The binder covered a surface made largely of loops, flanked by strand residues and the start of a helix, on a Cytophagales protein annotated as Bacteriocin-protection, YdeI or OmpD-Associated. The binder was a nanobody (VHH), and residues are numbered sequentially along each chain, without an antibody numbering scheme. Every structure and effect described here was predicted by computation, and none was measured.

Target sequence: MHTFQIKTYREGFTSSKPHFFILSKGLNAGKPLETPCPNCFAITTESEEARNFYFWLSYGLWQAQAFTPHLTGSVVPFIRIGDARAVLLAGQEKAMKDRRKYLKSLALLQDFEQKAKILQKQVELVKQVKRAIMFQILLE

Starting nanobody: EVQLVESGGGLVQAGESLRLSCAASGSIFSSADFGWYRQPPGKQREGVAAISSGGNTDYAESVKGRFAISKANAKNTVYLQMNSLRPEDTAVYYCKVASLYFSYWGQGTQVTVSS

Here is the predicted structure of the unmutated complex.
Amino acid sequence: MHTFQIKTYREGFTSSKPHFFILSKGLNAGKPLETPCPNCFAITTESEEARNFYFWLSYGLWQAQAFTPHLTGSVVPFIRIGDARAVLLAGQEKAMKDRRKYLKSLALLQDFEQKAKILQKQVELVKQVKRAIMFQILLE
Amino acid sequence: EVQLVESGGGLVQAGESLRLSCAASGSIFSSADFGWYRQPPGKQREGVAAISSGGNTDYAESVKGRFAISKANAKNTVYLQMNSLRPEDTAVYYCKVASLYFSYWGQGTQVTVSS
């Protein structure tokens, strides 16, 4: 069974262990990141396999809005580290209870994530073309 | 898109040294975090050394005092100096770069340490 450590990110954080980050503030609290930002938690693991398990678990939990009920504060909502840890532990327990269904759902999520990346690239290309068309006639 | 190319692997005797290089393409080098990882035969990939964009380093306990990670920003290259090599250091070594939303791996370079 995989394990993880979770800590509040501090500037200067560096780890030789496999790691990633999750946002701690805003409506996207719990969304995993590859590099840190000022408002995040660092998650470290003992192996790259474990890191990838928790990365995708966090992504799935974030997609399912599992972190949202734990948001606190009135102006910029945030999640406390203990609650973020509890969400991850509960999600891991659920994933292990019906591992076959979880892995199938995760594969579908990853497939749709890949499709979303392709579509996002197409949208950005269209935006660039639209900008170039009007630049040529109005500003060049 | 970032491309990473590792080099410097090979076959060496125990006690010898090697220096691995990881050349990174693209404009994100100075703002990125880098790490060296290794996969020993029959084992999972494990972390070896890390260097943050700010220059802070960290090492696996098994390599502290023997390995040193460094950056050459002018060459867009990260190095791993490996001294006092042991047979247990035999692995495929990988460079990883992380930027805000993306991470990229090199293809790996084989290091073999014979006794």
């Amino acid at each position: 069974m995989h394990t993880f450590q979770i800590k509040t990110y501090r500037e200067g954080f560096t780890s030789s262990k496999p790691h990633f980050f999750i946002l701690s503030k805003g409506l996207n609290a719990g969304k995993p990141l590859e590099t840190p930002c000022p408002n995040c938690f660092a998650i470290t693991t003992e192996s790259e396999e474990a890191r990838n398990f928790y990365f995708w678990l966090s992504y799935g939990l974030w997609q399912a809005q599992a972190f949202t009920p734990h948001l606190t504060g009135s102006v910029v909502p945030f999640i406390r580290i203990g609650d973020a840890r509890a969400v991850l532990l509960a999600g891991q327990e659920k994933a292990m209870k019906d591992r076959r269904k979880y892995l199938k759902s995760l594969a579908l999520l990853q497939d749709f994530e890949q499709k979303a990346k392709i579509l996002q690239k197409q949208v950005e290309l269209v935006k660039q073309v639209k900008r170039a068309i009007m630049f040529q006639i109005l500003l060049e | 898109e970032v491309q990473l190319v590792e080099s410097g692997g090979g076959l060496v005797q125990a006690g010898e040294s090697l220096r691995l290089s990881c050349a990174a393409s693209g404009s994100i080098f100075s703002s990125a975090d880098f790490g060296w990882y290794r996969q020993p035969p029959g084992k999972q990939r494990e972390g070896v050394a890390a260097i943050s964009s700010g220059g802070n380093t960290d090492y696996a306990e098994s390599v502290k005092g023997r390995f040193a990670i460094s950056k050459a920003n002018a060459k867009n290259t990260v190095y791993l100096q490996m001294n006092s090599l042991r047979p247990e250091d035999t692995a495929v070594y990988y460079c990883k770069v992380a930027s805000l939303y993306f991470s990229y791996w090199g293809q790996g370079t084989q290091v073999t340490v014979s006794s």

Three parts of the nanobody met the target. In CDR2, N56 and D58 lay against the target loop running from G12 to S16, and the backbones of Y59 and the adjoining framework residue A60 hydrogen-bonded to target S16. In CDR3, L100, Y101 and S103 met the target stretch from L33 to T35, while K96 sat near the like-charged target R51. In the framework, Y37 rested on target P18, and Q44, R45 and W105 engaged target S47 to E49. This design served as the first running best.

## Mutant 1: L100->I

The complex formed by the target and the binder bearing L100->I was predicted to be looser than with the running best. The backbone of L100, in CDR3, had hydrogen-bonded to the backbone of target E34 and to T35, but the mutant could not be placed reliably. Isoleucine branches right beside the main chain, which may have disfavored the conformation those bonds required.

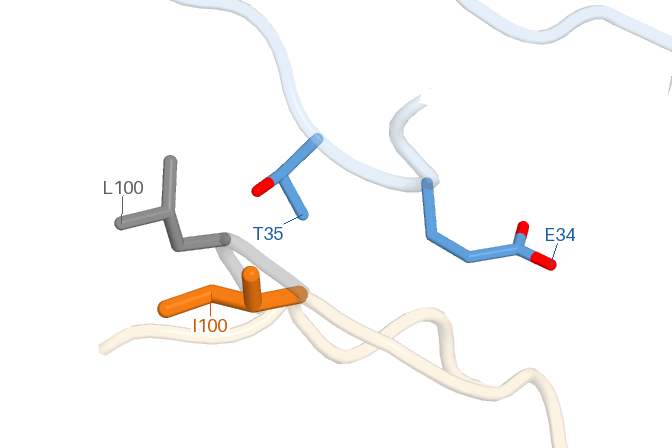
L100->I is shown near target E34 and T35, with the old side chain gray, the new one orange and target residues blue. In every panel, a dashed line is a polar contact in that particular model; the text follows the consensus of the predictions, so the two can differ.

## Mutant 2: D33->N

The D33->N mutation compromised predicted affinity for the target. In CDR1, D33 had only grazed target T35 and P36, and the mutant's position on the target was uncertain. Asparagine keeps the shape of aspartate without its charge, but such light contacts did not explain the loss.

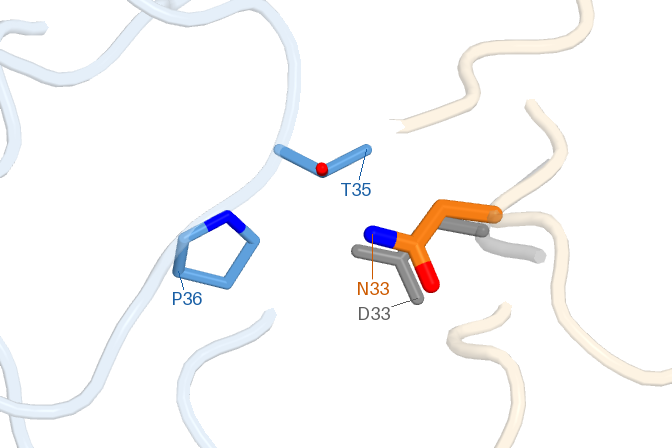
D33->N is shown beside target T35 and P36.

## Mutant 3: S52->R and L100->P

The variant with S52->R and L100->P was expected to bind less avidly than the running best. S52, in CDR2, had brushed target T14, while L100 had bonded through its backbone to target E34 and T35. No dependable complex emerged. Proline lacks an amide hydrogen and restricts the backbone, and arginine is far larger than serine, so either could have been responsible.

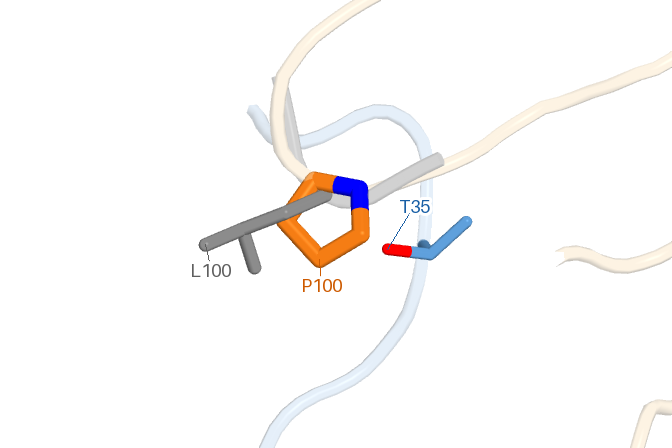
L100->P is shown near target T35, with the mutant laid onto the earlier design's pose.

## Mutant 4: A98->N

Computed binding by the A98->N variant trailed that of the running best. A98, in CDR3, had been in marginal contact with target E34 and T35. The larger, polar amide may have fitted poorly in this part of the loop, although the mutant's placement was too uncertain to show it.

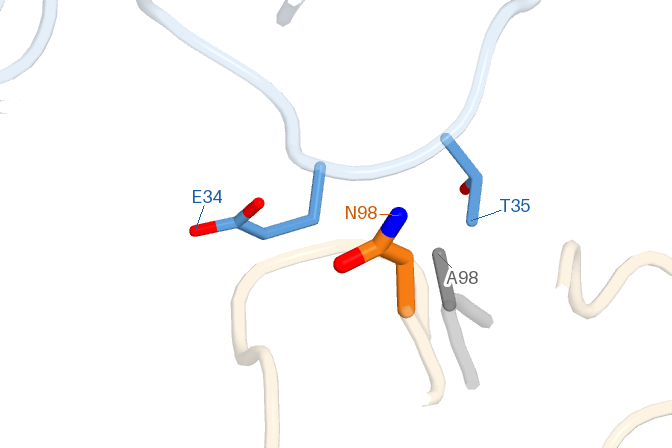
A98->N is shown beside target E34 and T35.

## Mutant 5: Y101->L

When the binder carried Y101->L, its predicted affinity fell. Y101, in CDR3, had rested against target L33, and no trustworthy contacts could be assigned to its replacement. Leucine is also hydrophobic, so the result suggested that the broad aromatic ring offered something a smaller aliphatic group did not.

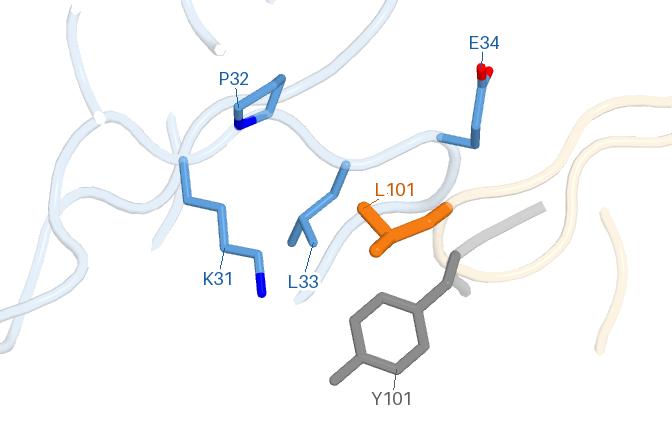
Y101->L is shown with target K31, P32, L33 and E34.

## Mutant 6: L100->E

L100->E appeared detrimental to modelled binding. Leucine had been held against target E34 and T35 through its backbone, whereas the glutamate mutant found no well-defined position. A negative charge brought close to the acidic E34 was a plausible cause, and the starting design remained the running best.

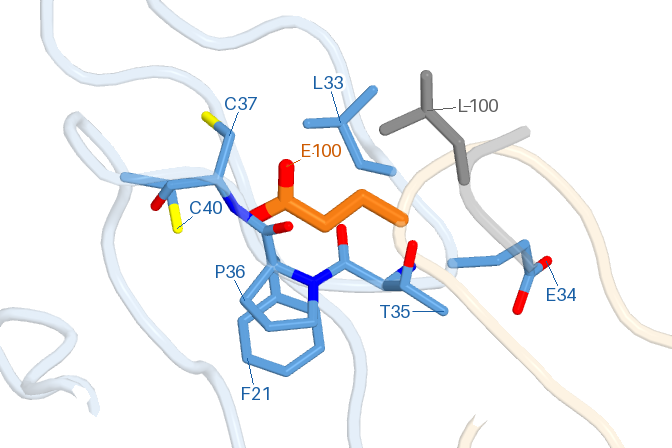
L100->E is overlaid on the earlier pose, among target residues including L33, E34, T35 and P36.

## Mutant 7: Y59->Q

With Y59->Q in the binder, the complex was predicted to be tighter than with the running best. At this CDR2 position, tyrosine and glutamine made the same backbone hydrogen bond to target S16. A main-chain bond can survive a change of side chain, but its survival did not explain the gain. Q59 was carried forward.

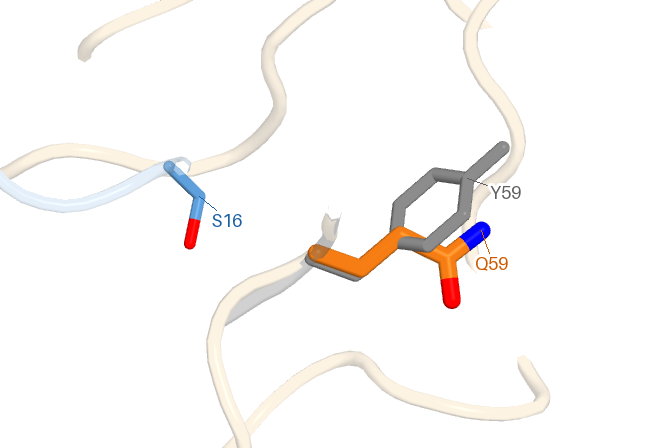
Y59->Q is shown beside target S16.

## Mutant 8: D58->R and Y101->V

Together, D58->R and Y101->V severely compromised predicted affinity. D58, in CDR2, had nestled against target T14, S15 and S16, hydrogen-bonding to both the backbone and the side chain of S16, while Y101 had covered target L33. The mutant could not be positioned with confidence. Arginine cannot accept hydrogen bonds as a carboxylate does, and valine offers less surface than tyrosine, so both patches may have suffered.

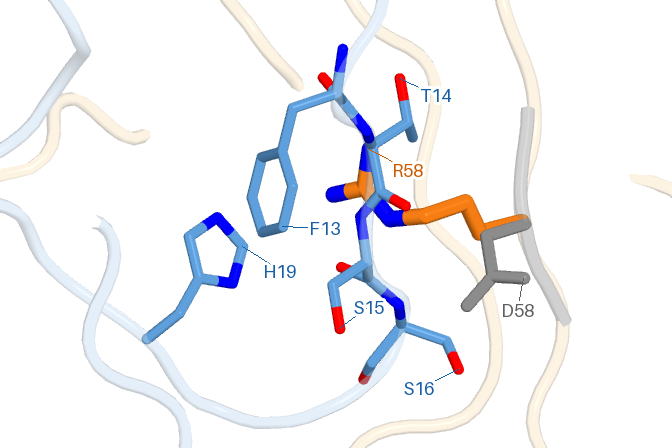
D58->R is overlaid on the earlier pose, near target F13, T14, S15, S16 and H19.

## Mutant 9: I51->A and S99->P

The variant with I51->A and S99->P was expected to bind far less avidly than the running best. I51, in CDR2, had only skimmed target T14, as had S99, in CDR3, with target E34 and T35. The mutant had no convincing placement, and these faint contacts did not account for so large a loss. Alanine may have loosened the nanobody's own packing, or proline may have reshaped CDR3.

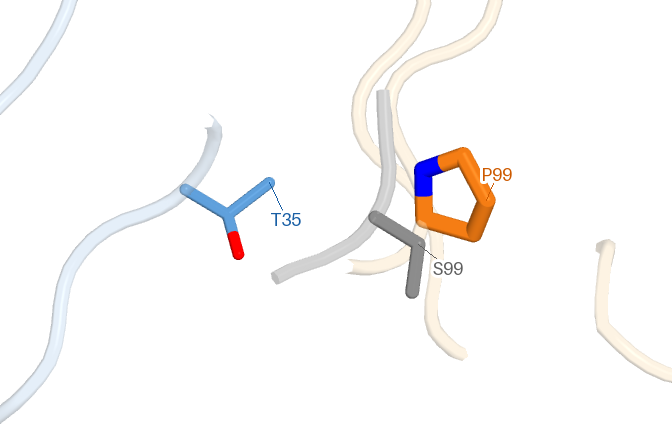
S99->P is overlaid on the earlier pose, beside target T35.

## Mutant 10: D58->S and L100->A

Computed binding by the variant with D58->S and L100->A fell far behind that of the running best. There, D58 had gripped the target loop at S16, and L100 had leaned on target L33 in addition to making its backbone bonds. The mutant's arrangement was unresolved. Both replacements were shorter and may have failed to reach those partners, but their effects could not be separated.

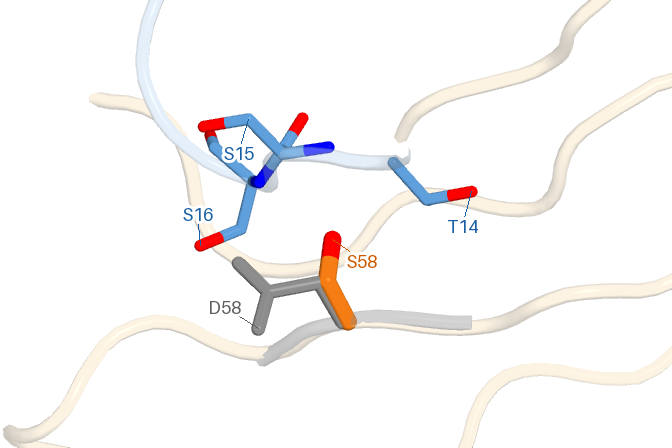
D58->S is overlaid on the earlier pose, with target T14, S15 and S16.

## Mutant 11: F102->D and S103->W

When the binder carried F102->D and S103->W, its predicted affinity dropped sharply. Both CDR3 residues had lightly touched target E34 in the running best, and no reliable complex was obtained after the change. Aspartate may have repelled E34, or the bulky tryptophan may have crowded the interface.

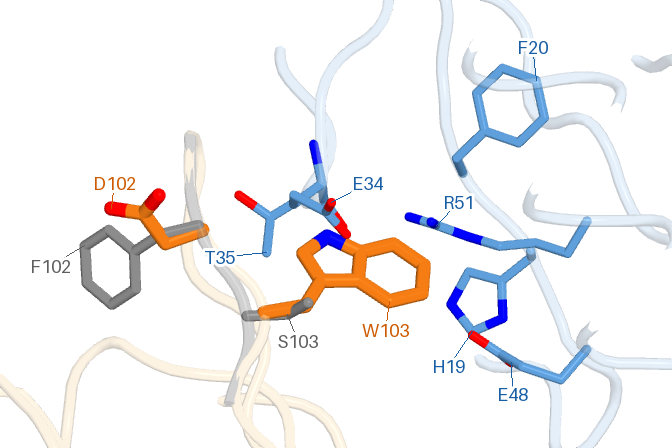
F102->D and S103->W are overlaid on the earlier pose, among target residues including E34, T35, E48 and R51.

## Mutant 12: L100->K

L100->K appeared beneficial to modelled binding. Lysine kept leucine's contact with target L33 and its backbone hydrogen bonds to E34 and T35, and added a main-chain pairing with T35. Its unbranched hydrocarbon stem can pack much as leucine does, and its positive tip may have suited the neighborhood of E34, although no salt bridge was seen. That reading also fitted the earlier losses with isoleucine and glutamate. K100 joined Q59 in the running best.

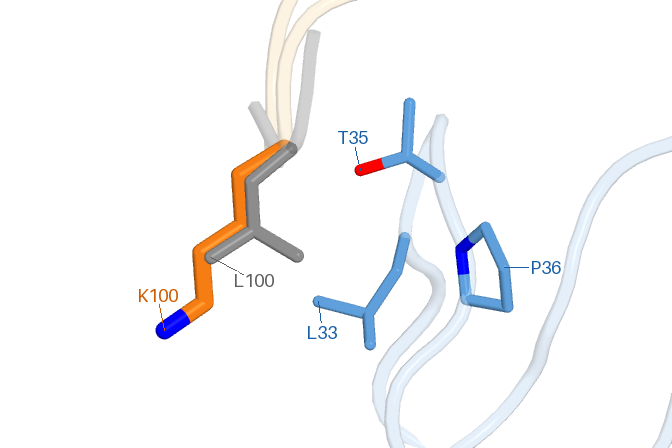
L100->K is shown with target L33, T35 and P36.

## Mutant 13: D33->P and S52->G

The complex formed by the binder bearing D33->P and S52->G was predicted to be tighter than with the running best. P33 lay against target T35, as D33 by then did, and G52 remained as marginal to target T14 as serine had been. The contacts shifted in CDR3 instead: S103 exchanged packing against target E34 for a hydrogen bond to it, and K100 lost its backbone bonds to T35. Proline stiffens a chain and glycine frees it, so the loops may have settled differently, though neither mutation could be credited alone. Both were kept.

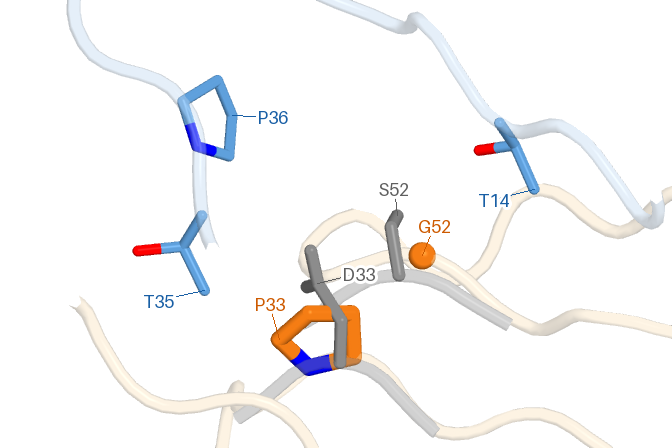
D33->P and S52->G are shown with target T14, T35 and P36.

## Mutant 14: D58->N

The D58->N mutation greatly compromised predicted affinity. Aspartate had fitted against target T14 to S16 and hydrogen-bonded to the backbone and side chain of S16, whereas the mutant had no credible binding position. Asparagine is almost the same size, but it is neutral and replaces an acceptor oxygen with a donor group. This single mutation therefore pointed to the carboxylate itself, consistent with the large losses in both double mutants that removed it.

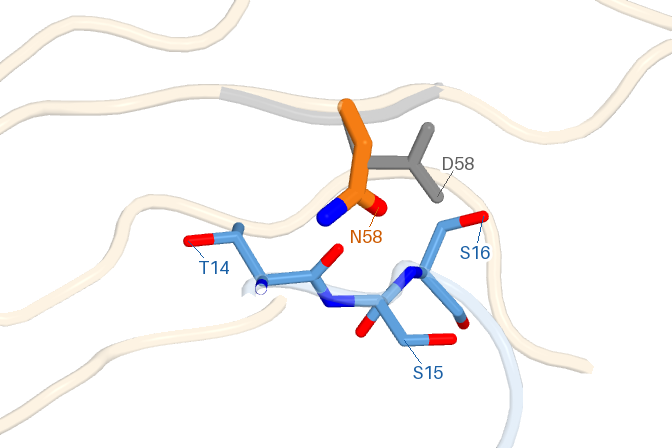
D58->N is overlaid on the earlier pose, with target T14, S15 and S16.

## Mutant 15: K100->A

The K100->A variant was expected to bind less avidly than the running best. K100 had lain against target L33 and paired with the backbone of E34, but alanine made only a glancing contact with T35. The long side chain thus seemed to help hold the main chain in place as well as supplying packing. Lysine was retained.

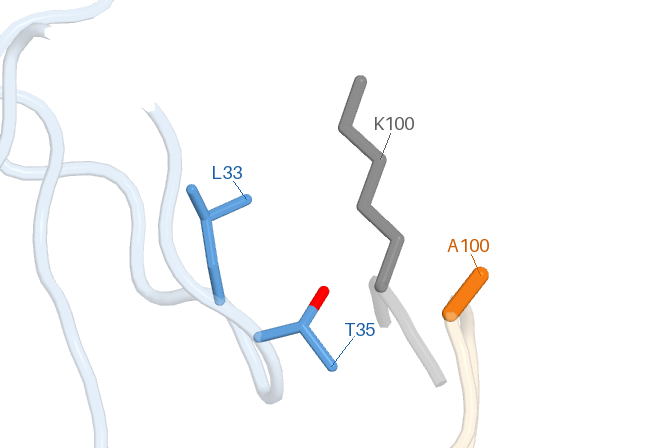
K100->A is shown beside target L33 and T35.

## Mutant 16: A98->S and F102->M

Computed binding by the variant with A98->S and F102->M surpassed that of the running best. In CDR3, A98 had by then been packed against target E34, while S98 only brushed E34 and T35. F102 had grazed target E34 and K117, and M102 grazed E34 alone. These lighter contacts did not explain the gain, and neither mutation was tested alone. Both were carried forward.

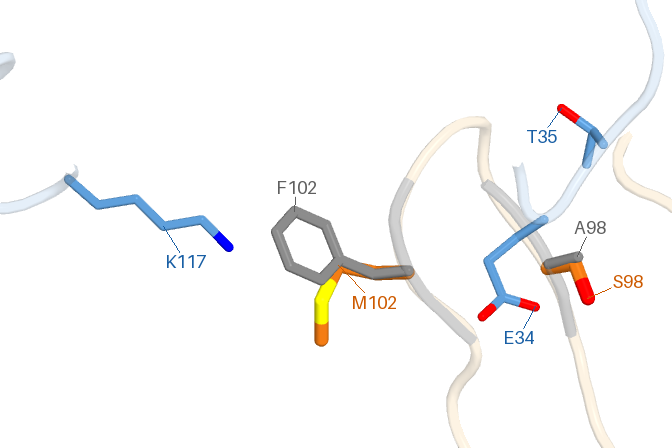
A98->S and F102->M are shown with target E34, T35 and K117.

## The resulting design

The overall best design combined D33->P, S52->G, Y59->Q, A98->S, L100->K and F102->M. It was predicted to bind far better than the starting nanobody, and its interface was modelled with confidence.

Final nanobody: EVQLVESGGGLVQAGESLRLSCAASGSIFSSAPFGWYRQPPGKQREGVAAIGSGGNTDQAESVKGRFAISKANAKNTVYLQMNSLRPEDTAVYYCKVSSKYMSYWGQGTQVTVSS

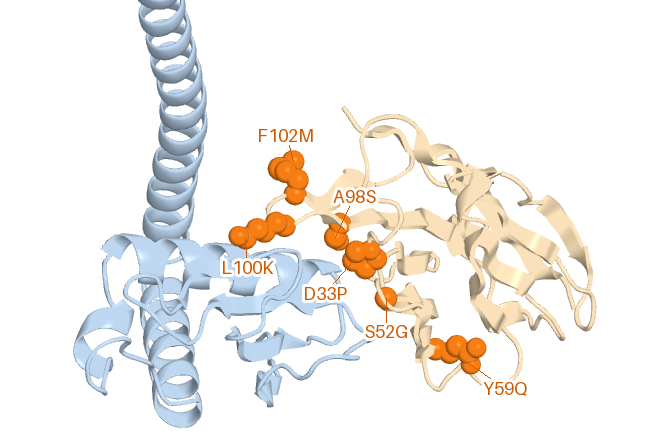
The whole final complex is shown with the target pale blue, the binder pale orange and the side chains that differ from the start as orange spheres.

The predictions favored a binder that held three patches of this target. At the G12 to S16 loop, they called for aspartate at binder position 58, supported by hydrogen bonds from N56 and the backbone of A60. At target L33 to T35, they favored a long, preferably positive side chain at binder position 100, with its backbone paired to E34. Beside it, the aromatic Y101 covered L33, the small, polar S103 hydrogen-bonded to E34, and P33 rested on T35. At target S47 to E49, binder Q44, R45 and W105 supplied hydrogen bonds and packing, and K96 formed a salt bridge with E48. Those last positions, like Y37 against target P18, were never varied, so their preferences remained unknown.

The predictions also favored Q59 and the pairs P33 with G52 and S98 with M102, for reasons the contacts left unclear. Among single mutations, they weighed most heavily against losing the carboxylate at binder position 58. They also disfavored an acidic, beta-branched or very short side chain at 100, leucine in place of the ring at 101, and asparagine at 33 or 98. On the weaker evidence of double mutants, they counted against proline at 99 or 100, and against an acid at 102 combined with bulk at 103.